Fitting a nanobody to a MarR-type protein

Charged side chains are comfortable in water, so a binder that covers them must offer good contacts in return. That is the problem on this HTH marR-type domain-containing protein from Bacilli, where a largely helical site mixes acidic and basic residues with nonpolar ones.

Target sequence: MDLRKLSQLLYQIKIISQEGTALFEKKTGFSLTRYELLMFLSEHGECLQSQIQLEMKIDNAAISRHLKILEEKGYVIRKRNPENNREVFVLLSEKATKELAQCEKDHQNSNNSLCLSLSEKELIELTRLLDKLYQNTDE

The binder is a nanobody of 117 residues, whose recognition loops are called CDR1, CDR2 and CDR3.

Starting sequence: QWQLVESGGGLVQAGGSLRLSCTASGFDFRYYTMGWYRQTAGNEREWVAFILPNGATDYADSVKGRFTISRDNAKNTVYLQMNSLKPEDTAVYYCAAYNNYNAKTSWGQGTPVTVSS

Here is the predicted structure of the unmutated complex.
């Protein structure tokens, strides 16, 4: 693959990501990144902020900004470890749990459905191709 | 640390069946796409099947109708039922877990399958 074909592919991915993220926020009321943070907490329970940063590959300044926004909205609770001031524990609030459940219900409703122009089989194949495109083994 | 351990490989006659298992630890299996790949010596790993968290599946054309992927979330285990095996299915089979939060794929160490003619 020559450089020009590669650049065209990467630019297409960039634009689709930007448009998809904007649509997600418009339909759900959550930025994609903050939704993924809330879902991470919902699925993994209480976590260190540094663990979230590492697991989700979000830079240090960005993770702090997102968590501050979520905390101000009452979606997360942050607690400093009294034995290590550099450690911040993060957990999902009951408010966030209820609103995430409602967001899922609203998505299943056709009036609030986020729909890609792809069939289920096409989405599965796209997921496989994206994983193949990005291979990162840190071993 | 995410860990995947495959089992169930072995030697089988053409036309026979095998069931591969992959047990996951270090993460909550329920939320992640799981897959099977295979590799012959000197070649790249070839995708075989995957199963999404919601249970949706897809297969490589070479195995459709013969292989079935399934998951048991209570046991943190994904299965590959391989029927009507052919000598071409001979490979080392690898379990894969896809971490959507960091776009990282975790791999097992593989389980060899040999199909004799």
């Amino acid at each position: 693959m020559d450089l020009r074909k590669l650049s065209q592919l990467l630019y297409q991915i960039k634009i689709i990501s930007q448009e998809g993220t904007a649509l997600f926020e418009k339909k759900t009321g959550f930025s994609l990144t903050r939704y993924e943070l809330l879902m991470f907490l919902s699925e993994h329970g209480e976590c260190l902020q540094s663990q979230i940063q590492l697991e989700m590959k979000i830079d240090n300044a960005a993770i702090s900004r997102h968590l501050k926004i979520l905390e101000e909205k009452g979606y997360v609770i942050r607690k400093r470890n009294p034995e290590n001031n550099r450690e911040v524990f993060v957990l999902l609030s009951e408010k966030a749990t209820k609103e995430l459940a409602q967001c899922e219900k609203d998505h299943q409703n056709s009036n609030n459905s986020l729909c890609l122009s792809l069939s289920e089989k096409e989405l599965i194949e796209l997921t496989r191709l994206l994983d193949k495109l990005y291979q990162n083994t840190d071993e | 640390q995410w860990q995947l351990v495959e089992s169930g490989g072995g030697l089988v006659q053409a036309g026979g069946s095998l069931r591969l298992s992959c047990t996951a630890s270090g993460f909550d299996f329920r939320y992640y796409t799981m897959g099977w790949y295979r590799q012959t010596a000197g070649n790249e790993r070839e995708w075989v099947a995957f199963i999404l968290p919601n249970g949706a599946t897809d297969y490589a054309d070479s195995v459709k109708g013969r292989f079935t992927i399934s998951r048991d979330n209570a046991k943190n285990t994904v299965y590959l039922q391989m029927n009507s095996l052919k000598p071409e299915d001979t490979a080392v089979y690898y379990c894969a877990a896809y971490n959507n939060y960091n776009a990282k794929t975790s791999w097992g160490q593989g389980t060899p399958v040999t199909v004799s003619s």

All structures and outcomes here come from computation, and none reflects a measured structure or affinity. Numbering runs sequentially along each chain, without an antibody numbering scheme. Each variant is made from, and compared with, the best design so far, called the parent.

Variant 1. The starting design has no reliably modelled position on the target, so the contacts of its CDR2 residue Phe50 are unknown. Would p.Phe50Tyr be a step backward for this binder? Result: No, the prediction is more like standing still. Adding a hydroxyl to the ring leaves the placement uncertain, and the parent stays.

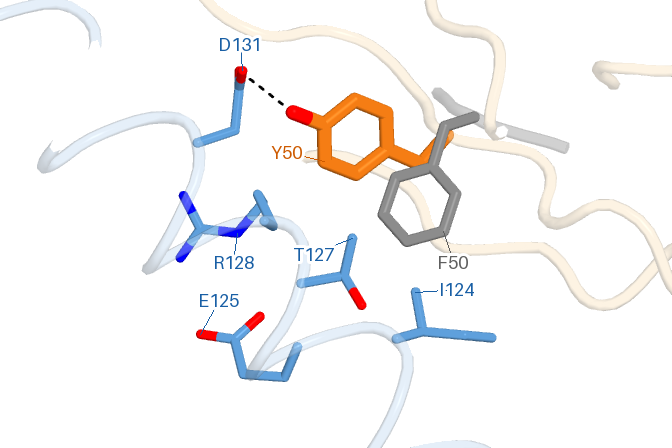
The p.Phe50Tyr site, with the old side chain gray, the new one orange, and target Ile124, Thr127 and Arg128 among the residues in blue. The close-ups each come from a single predicted structure, whose polar contacts are dashed; some don't hold up in repeat predictions, and the text doesn't count them.

Variant 2. Binder Asp58, also in CDR2, likewise has no known partners. If p.Asp58Tyr were made, would you expect a stronger or weaker binder? Result: Weaker, as computed. There is still no dependable complex, so contacts cannot explain the decline. Asp58 stays.

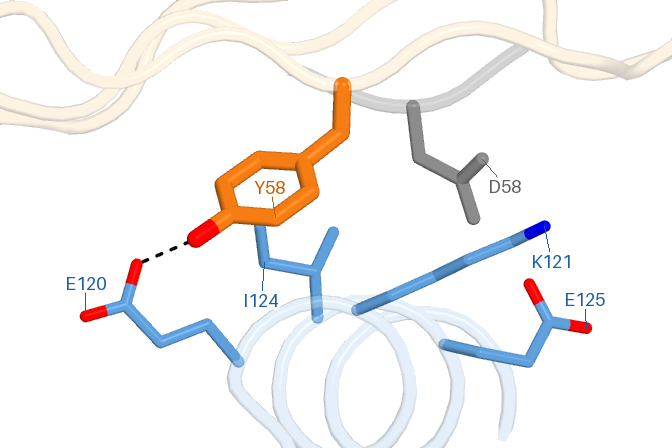
The p.Asp58Tyr site with target Glu120, Lys121, Ile124 and Glu125.

Variant 3. Binder Asp28 lies in CDR1, again without assignable contacts. Might the p.Asp28Pro variant be expected to bind the target more poorly? Result: No; it is predicted to bind far better. The nanobody now takes a definite position, with Pro28 resting against target Glu43 and His44. Proline restricts the backbone and may hold the loop in a useful shape, while removing a negative charge near Glu43 could also help. This variant becomes the parent.

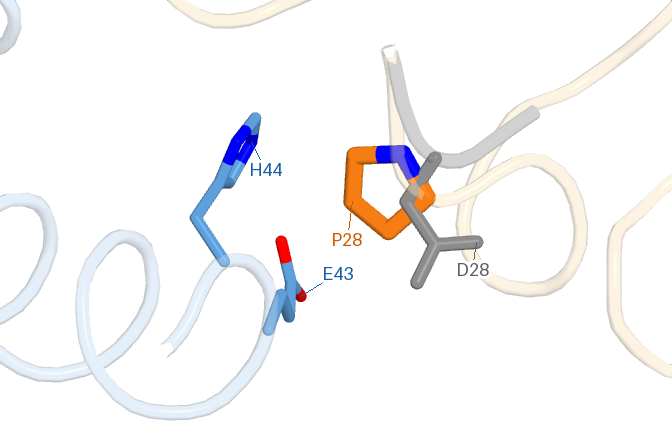
The p.Asp28Pro site with target Glu43 and His44.

Variant 4. In CDR3, binder Asn102 hydrogen-bonds to the backbone of target Glu55 and lies against target Lys57. How would you categorise p.Asn102Thr in the model: affinity-enhancing, affinity-reducing or affinity-neutral? Result: Strongly affinity-reducing, by prediction. Thr102 touches target Met56 and Lys57 but lacks the hydrogen bond, and binder Tyr101 loses its own bond to the backbone of target Phe40. Threonine's shorter reach probably cannot replace the amide, and the disturbance seems to spread next door. Asn102 stays.

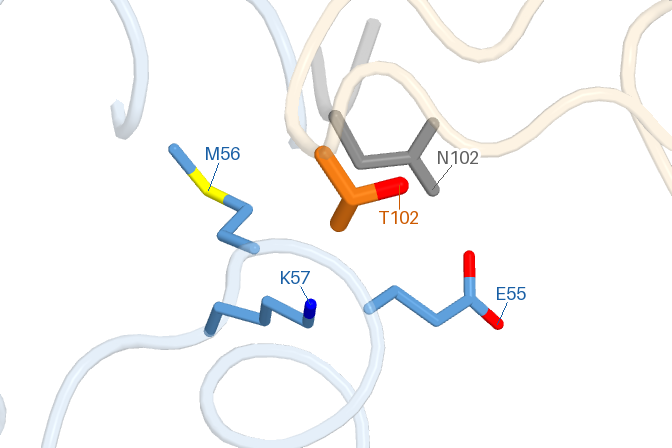
The p.Asn102Thr site with target Glu55, Met56 and Lys57.

Variant 5. Binder Ala103 in CDR3 only grazes target Asp131. True or false: with p.Ala103Thr, the modelled binder no longer binds as well as the parent? Result: True, it is predicted to bind much less well. No convincing complex remains. A branched side chain may be too bulky here or may distort the loop, so alanine is kept.

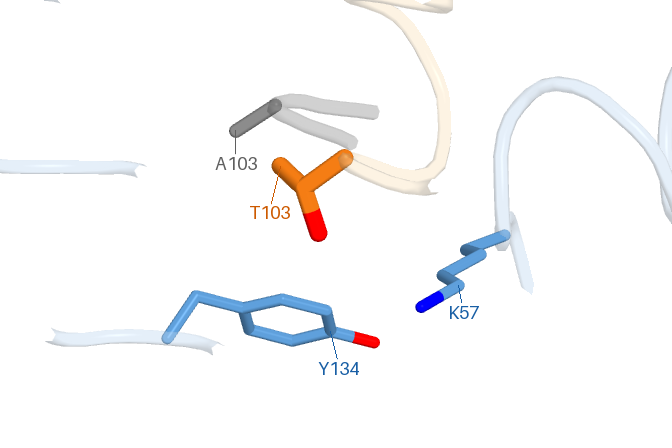
The p.Ala103Thr site with target Lys57 and Tyr134.

Variant 6. Binder Tyr31 in CDR1 leans on target Glu43. Would p.Tyr31Ile be a step backward? Result: Yes, predicted binding worsens sharply. The nanobody's placement becomes uncertain, perhaps because isoleucine offers neither a flat ring nor a polar tip to this charged surface. Tyr31 stays.

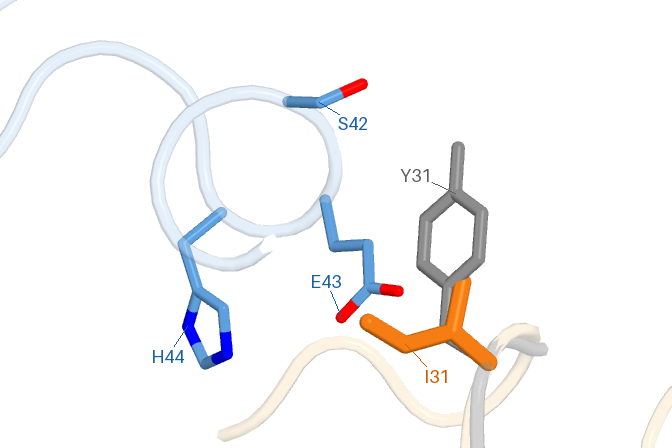
The p.Tyr31Ile variant laid onto the parent's pose, with target Ser42, Glu43 and His44.

Variant 7. Binder Pro28 in CDR1 sits against target Glu43 and His44. If p.Pro28Tyr were made, would you call the result a stronger or weaker binder? Result: Much weaker, in the prediction. The model no longer settles on a binding arrangement. A large ring apparently cannot substitute for proline's compact shape and backbone restraint, and the parent stands.

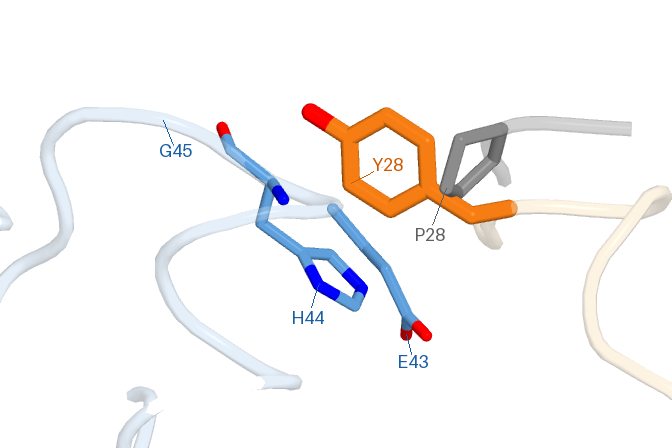
The p.Pro28Tyr site with target Glu43, His44 and Gly45.

Variant 8. The mutation p.Pro28Ser puts a small polar residue in place of the same proline beside target Glu43 and His44. Might this variant be expected to bind more poorly? Result: Yes, far poorer binding is expected. No contacts can be trusted. Serine is neither bulky nor charged, which suggests that proline contributes something of its own, probably rigidity. Pro28 stays.

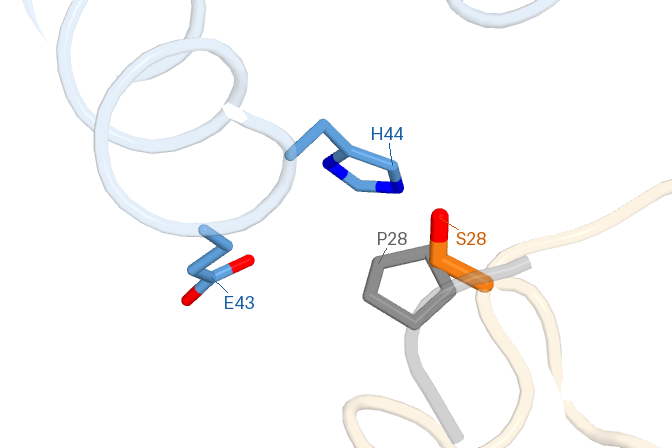
The p.Pro28Ser site with target Glu43 and His44.

Variant 9. Binder Tyr101 in CDR3 nestles against target Glu36, Phe40 and Met56, and hydrogen-bonds to Glu43 and the Phe40 backbone. Is p.Tyr101Met predicted to be affinity-enhancing, affinity-reducing or affinity-neutral? Result: Affinity-reducing, by a wide computed margin. The complex becomes poorly defined. Methionine offers nonpolar surface, but probably cannot replace the ring and its hydrogen-bonding hydroxyl. Tyr101 stays.

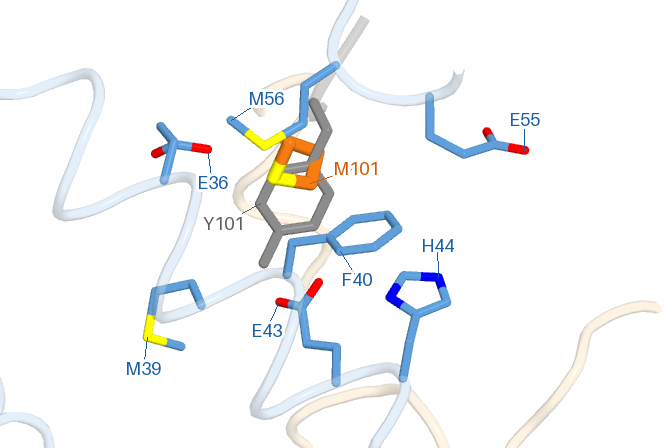
The p.Tyr101Met site with target Glu36, Phe40, Glu43 and Met56.

Variant 10. In the current parent, Phe50 of CDR2 presses against target Ile124. True or false: with p.Phe50Val, the modelled binder no longer binds as well as the parent? Result: False; it is now predicted to bind better. Val50 only brushes Ile124, while binder Asn54 gains a hydrogen bond to target Glu120. The smaller side chain may let CDR2 settle more favorably. This variant, carrying Pro28 and Val50, becomes the parent.

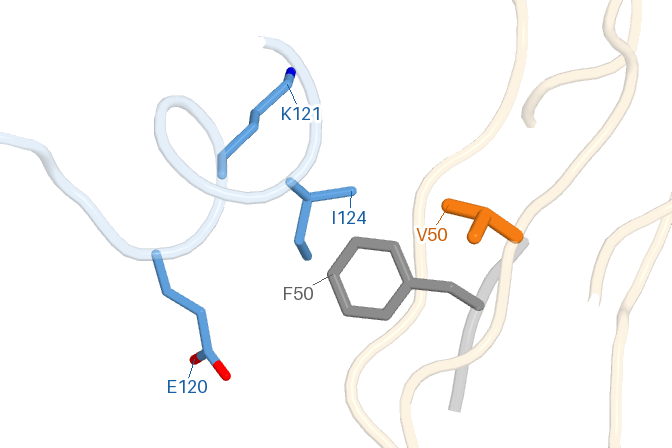
The p.Phe50Val site with target Glu120, Lys121 and Ile124.

Variant 11. Binder Pro28 still contacts target Glu43 and His44. Would p.Pro28Asp, which restores the starting residue, be a step backward? Result: Yes, computed binding worsens greatly. Even with Val50 present, the nanobody loses its defined position. Repulsion from Glu43 may contribute, but loss of proline's shape better explains why aspartate, serine and tyrosine all fare badly. The parent stays.

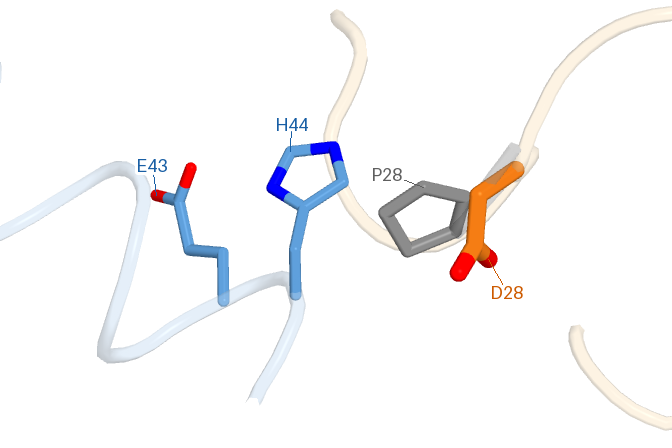
The p.Pro28Asp site with target Glu43 and His44.

Variant 12. Binder Tyr101 retains its contacts with target Glu36, Phe40, Glu43 and Met56. If p.Tyr101Asn were made, would you expect a stronger or weaker binder? Result: Far weaker, according to the prediction. No reliable interface emerges. Asparagine can form hydrogen bonds, but is probably too short to reach tyrosine's partners or fill its space. The mutation is dropped.

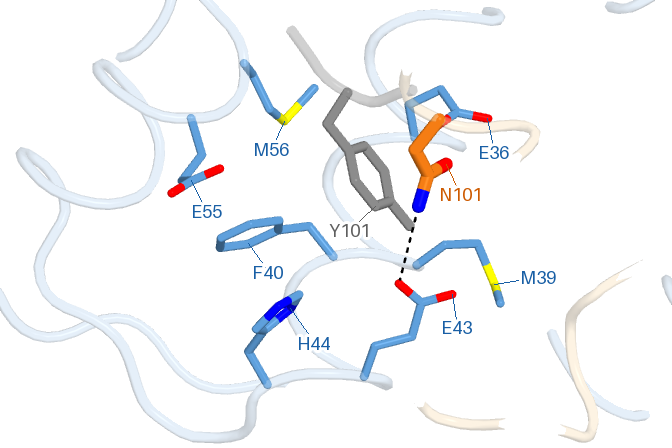
The p.Tyr101Asn site with target Glu36, Phe40, Glu43 and Met56.

Variant 13. The mutation p.Tyr101Leu puts a branched nonpolar side chain where the binder's tyrosine meets those same target residues. Might this variant be expected to bind more poorly? Result: Yes, much poorer binding is expected. The binding geometry is again unresolved. Together, methionine, asparagine and leucine suggest that this position needs packing and polar reach in one side chain, though none separates the ring's role from the hydroxyl's. Tyr101 stays.

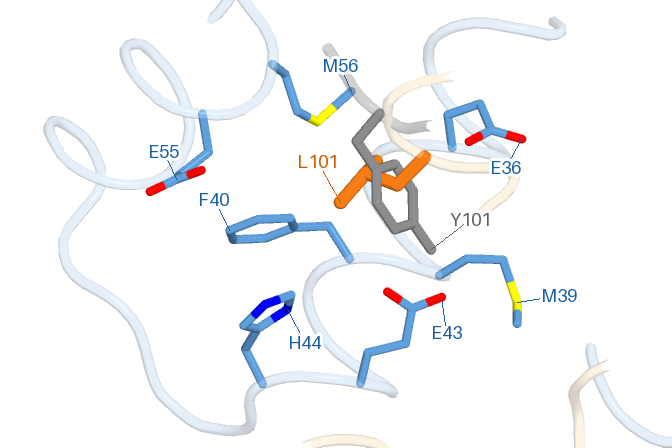
The p.Tyr101Leu site with target Glu36, Phe40, Glu43 and Met56.

Variant 14. Binder Tyr32 in CDR1 lies against target His44 and hydrogen-bonds to it. How would you categorise p.Tyr32Trp in the model: affinity-enhancing, affinity-reducing or affinity-neutral? Result: Predicted to be severely affinity-reducing. The nanobody can no longer be placed with confidence. Tryptophan is aromatic too, but its larger ring system may not fit, and it lacks the hydroxyl. Tyr32 stays.

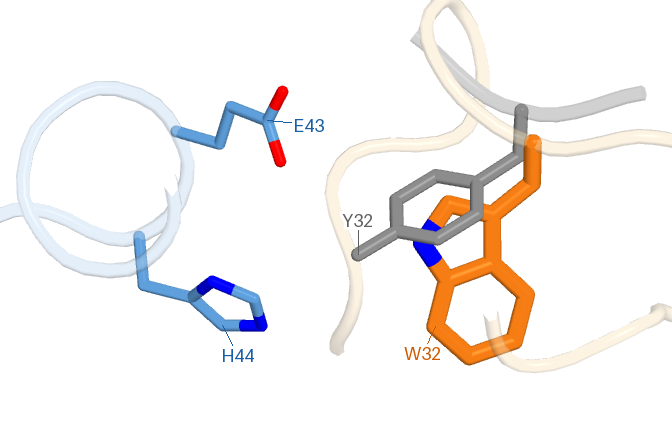
The p.Tyr32Trp site with target Glu43 and His44.

Variant 15. Binder Thr33 in CDR1 makes no consistent contact with the target. True or false: with p.Thr33Met, the modelled binder no longer binds as well as the parent? Result: False; predicted binding improves. Met33 just reaches target Thr127. Its longer, flexible side chain may fill spare room, although so light a contact does not fully explain the gain. Met33 joins Pro28 and Val50 in the new parent.

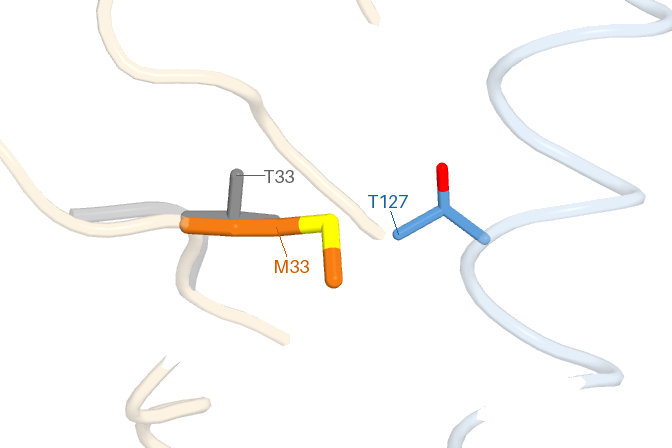
The p.Thr33Met site with target Thr127.

Variant 16. Binder Tyr32 still touches and hydrogen-bonds to target His44. Would p.Tyr32His be a step backward? Result: Yes, modelled binding worsens. His32 finds no lasting partner. Binder Tyr101 now touches target His44, but loses its packing with target Glu36 and Met56 and its bond to the Phe40 backbone. This suggests that Tyr32 also helps keep Tyr101 in place. The parent stays.

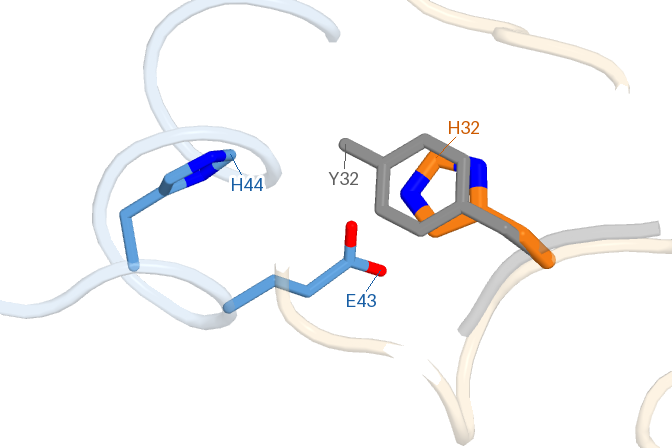
The p.Tyr32His site with target Glu43 and His44.

The best design overall is variant 15, which combines p.Asp28Pro, p.Thr33Met and p.Phe50Val. It is predicted to bind far better than the start, with moderate confidence in the modelled interface.

Final sequence: QWQLVESGGGLVQAGGSLRLSCTASGFPFRYYMMGWYRQTAGNEREWVAVILPNGATDYADSVKGRFTISRDNAKNTVYLQMNSLKPEDTAVYYCAAYNNYNAKTSWGQGTPVTVSS

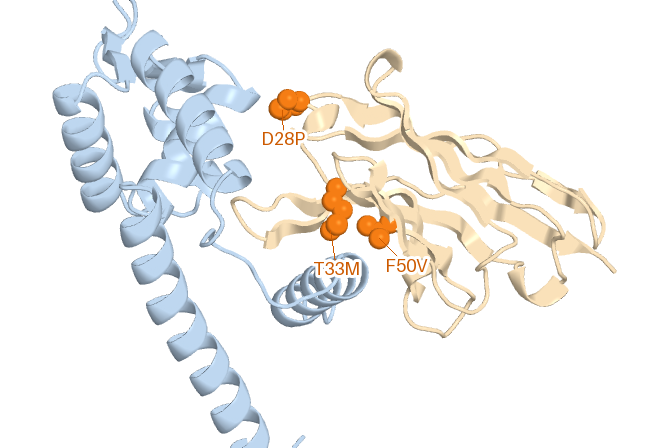
The whole final complex, with the target pale blue, the binder pale orange and side chains that differ from the start as orange spheres.

What does this target want from a binder? Around target Glu43 and His44, the predictions favor a CDR1 with rigid Pro28 and the aromatic, polar side chains of Tyr31 and Tyr32. In CDR3 they favor Tyr101, which combines packing with hydrogen bonds, the amide of Asn102 for the target's Glu55 backbone, and small Ala103, which ends up against target Tyr134. Near target Ile124 and Thr127, they prefer compact Val50 and flexible Met33, though both make little direct contact.

Other modelled contacts remain untested by mutation. Binder Trp47, Leu52, Ala56 and Tyr98 rest on target Arg128, Ile124, Glu120 and Asp131, respectively, while binder Asn99 and Thr105 hydrogen-bond to target Glu55 and Asp131. Binder Lys64 sits near target Lys121, a possible source of repulsion. The bond gained earlier by binder Asn54 is not among the final contacts.

The predictions argue against giving up proline at binder position 28, removing the ring at 31 or 101, exchanging Tyr32 for tryptophan or histidine, or placing threonine at 102 or 103. Tyrosine at 58 is also disfavored, though it is tried only in the starting design. Overall, they favor preserving loop shape and the hydrogen-bonding tyrosines while adjusting side-chain size at positions 33 and 50.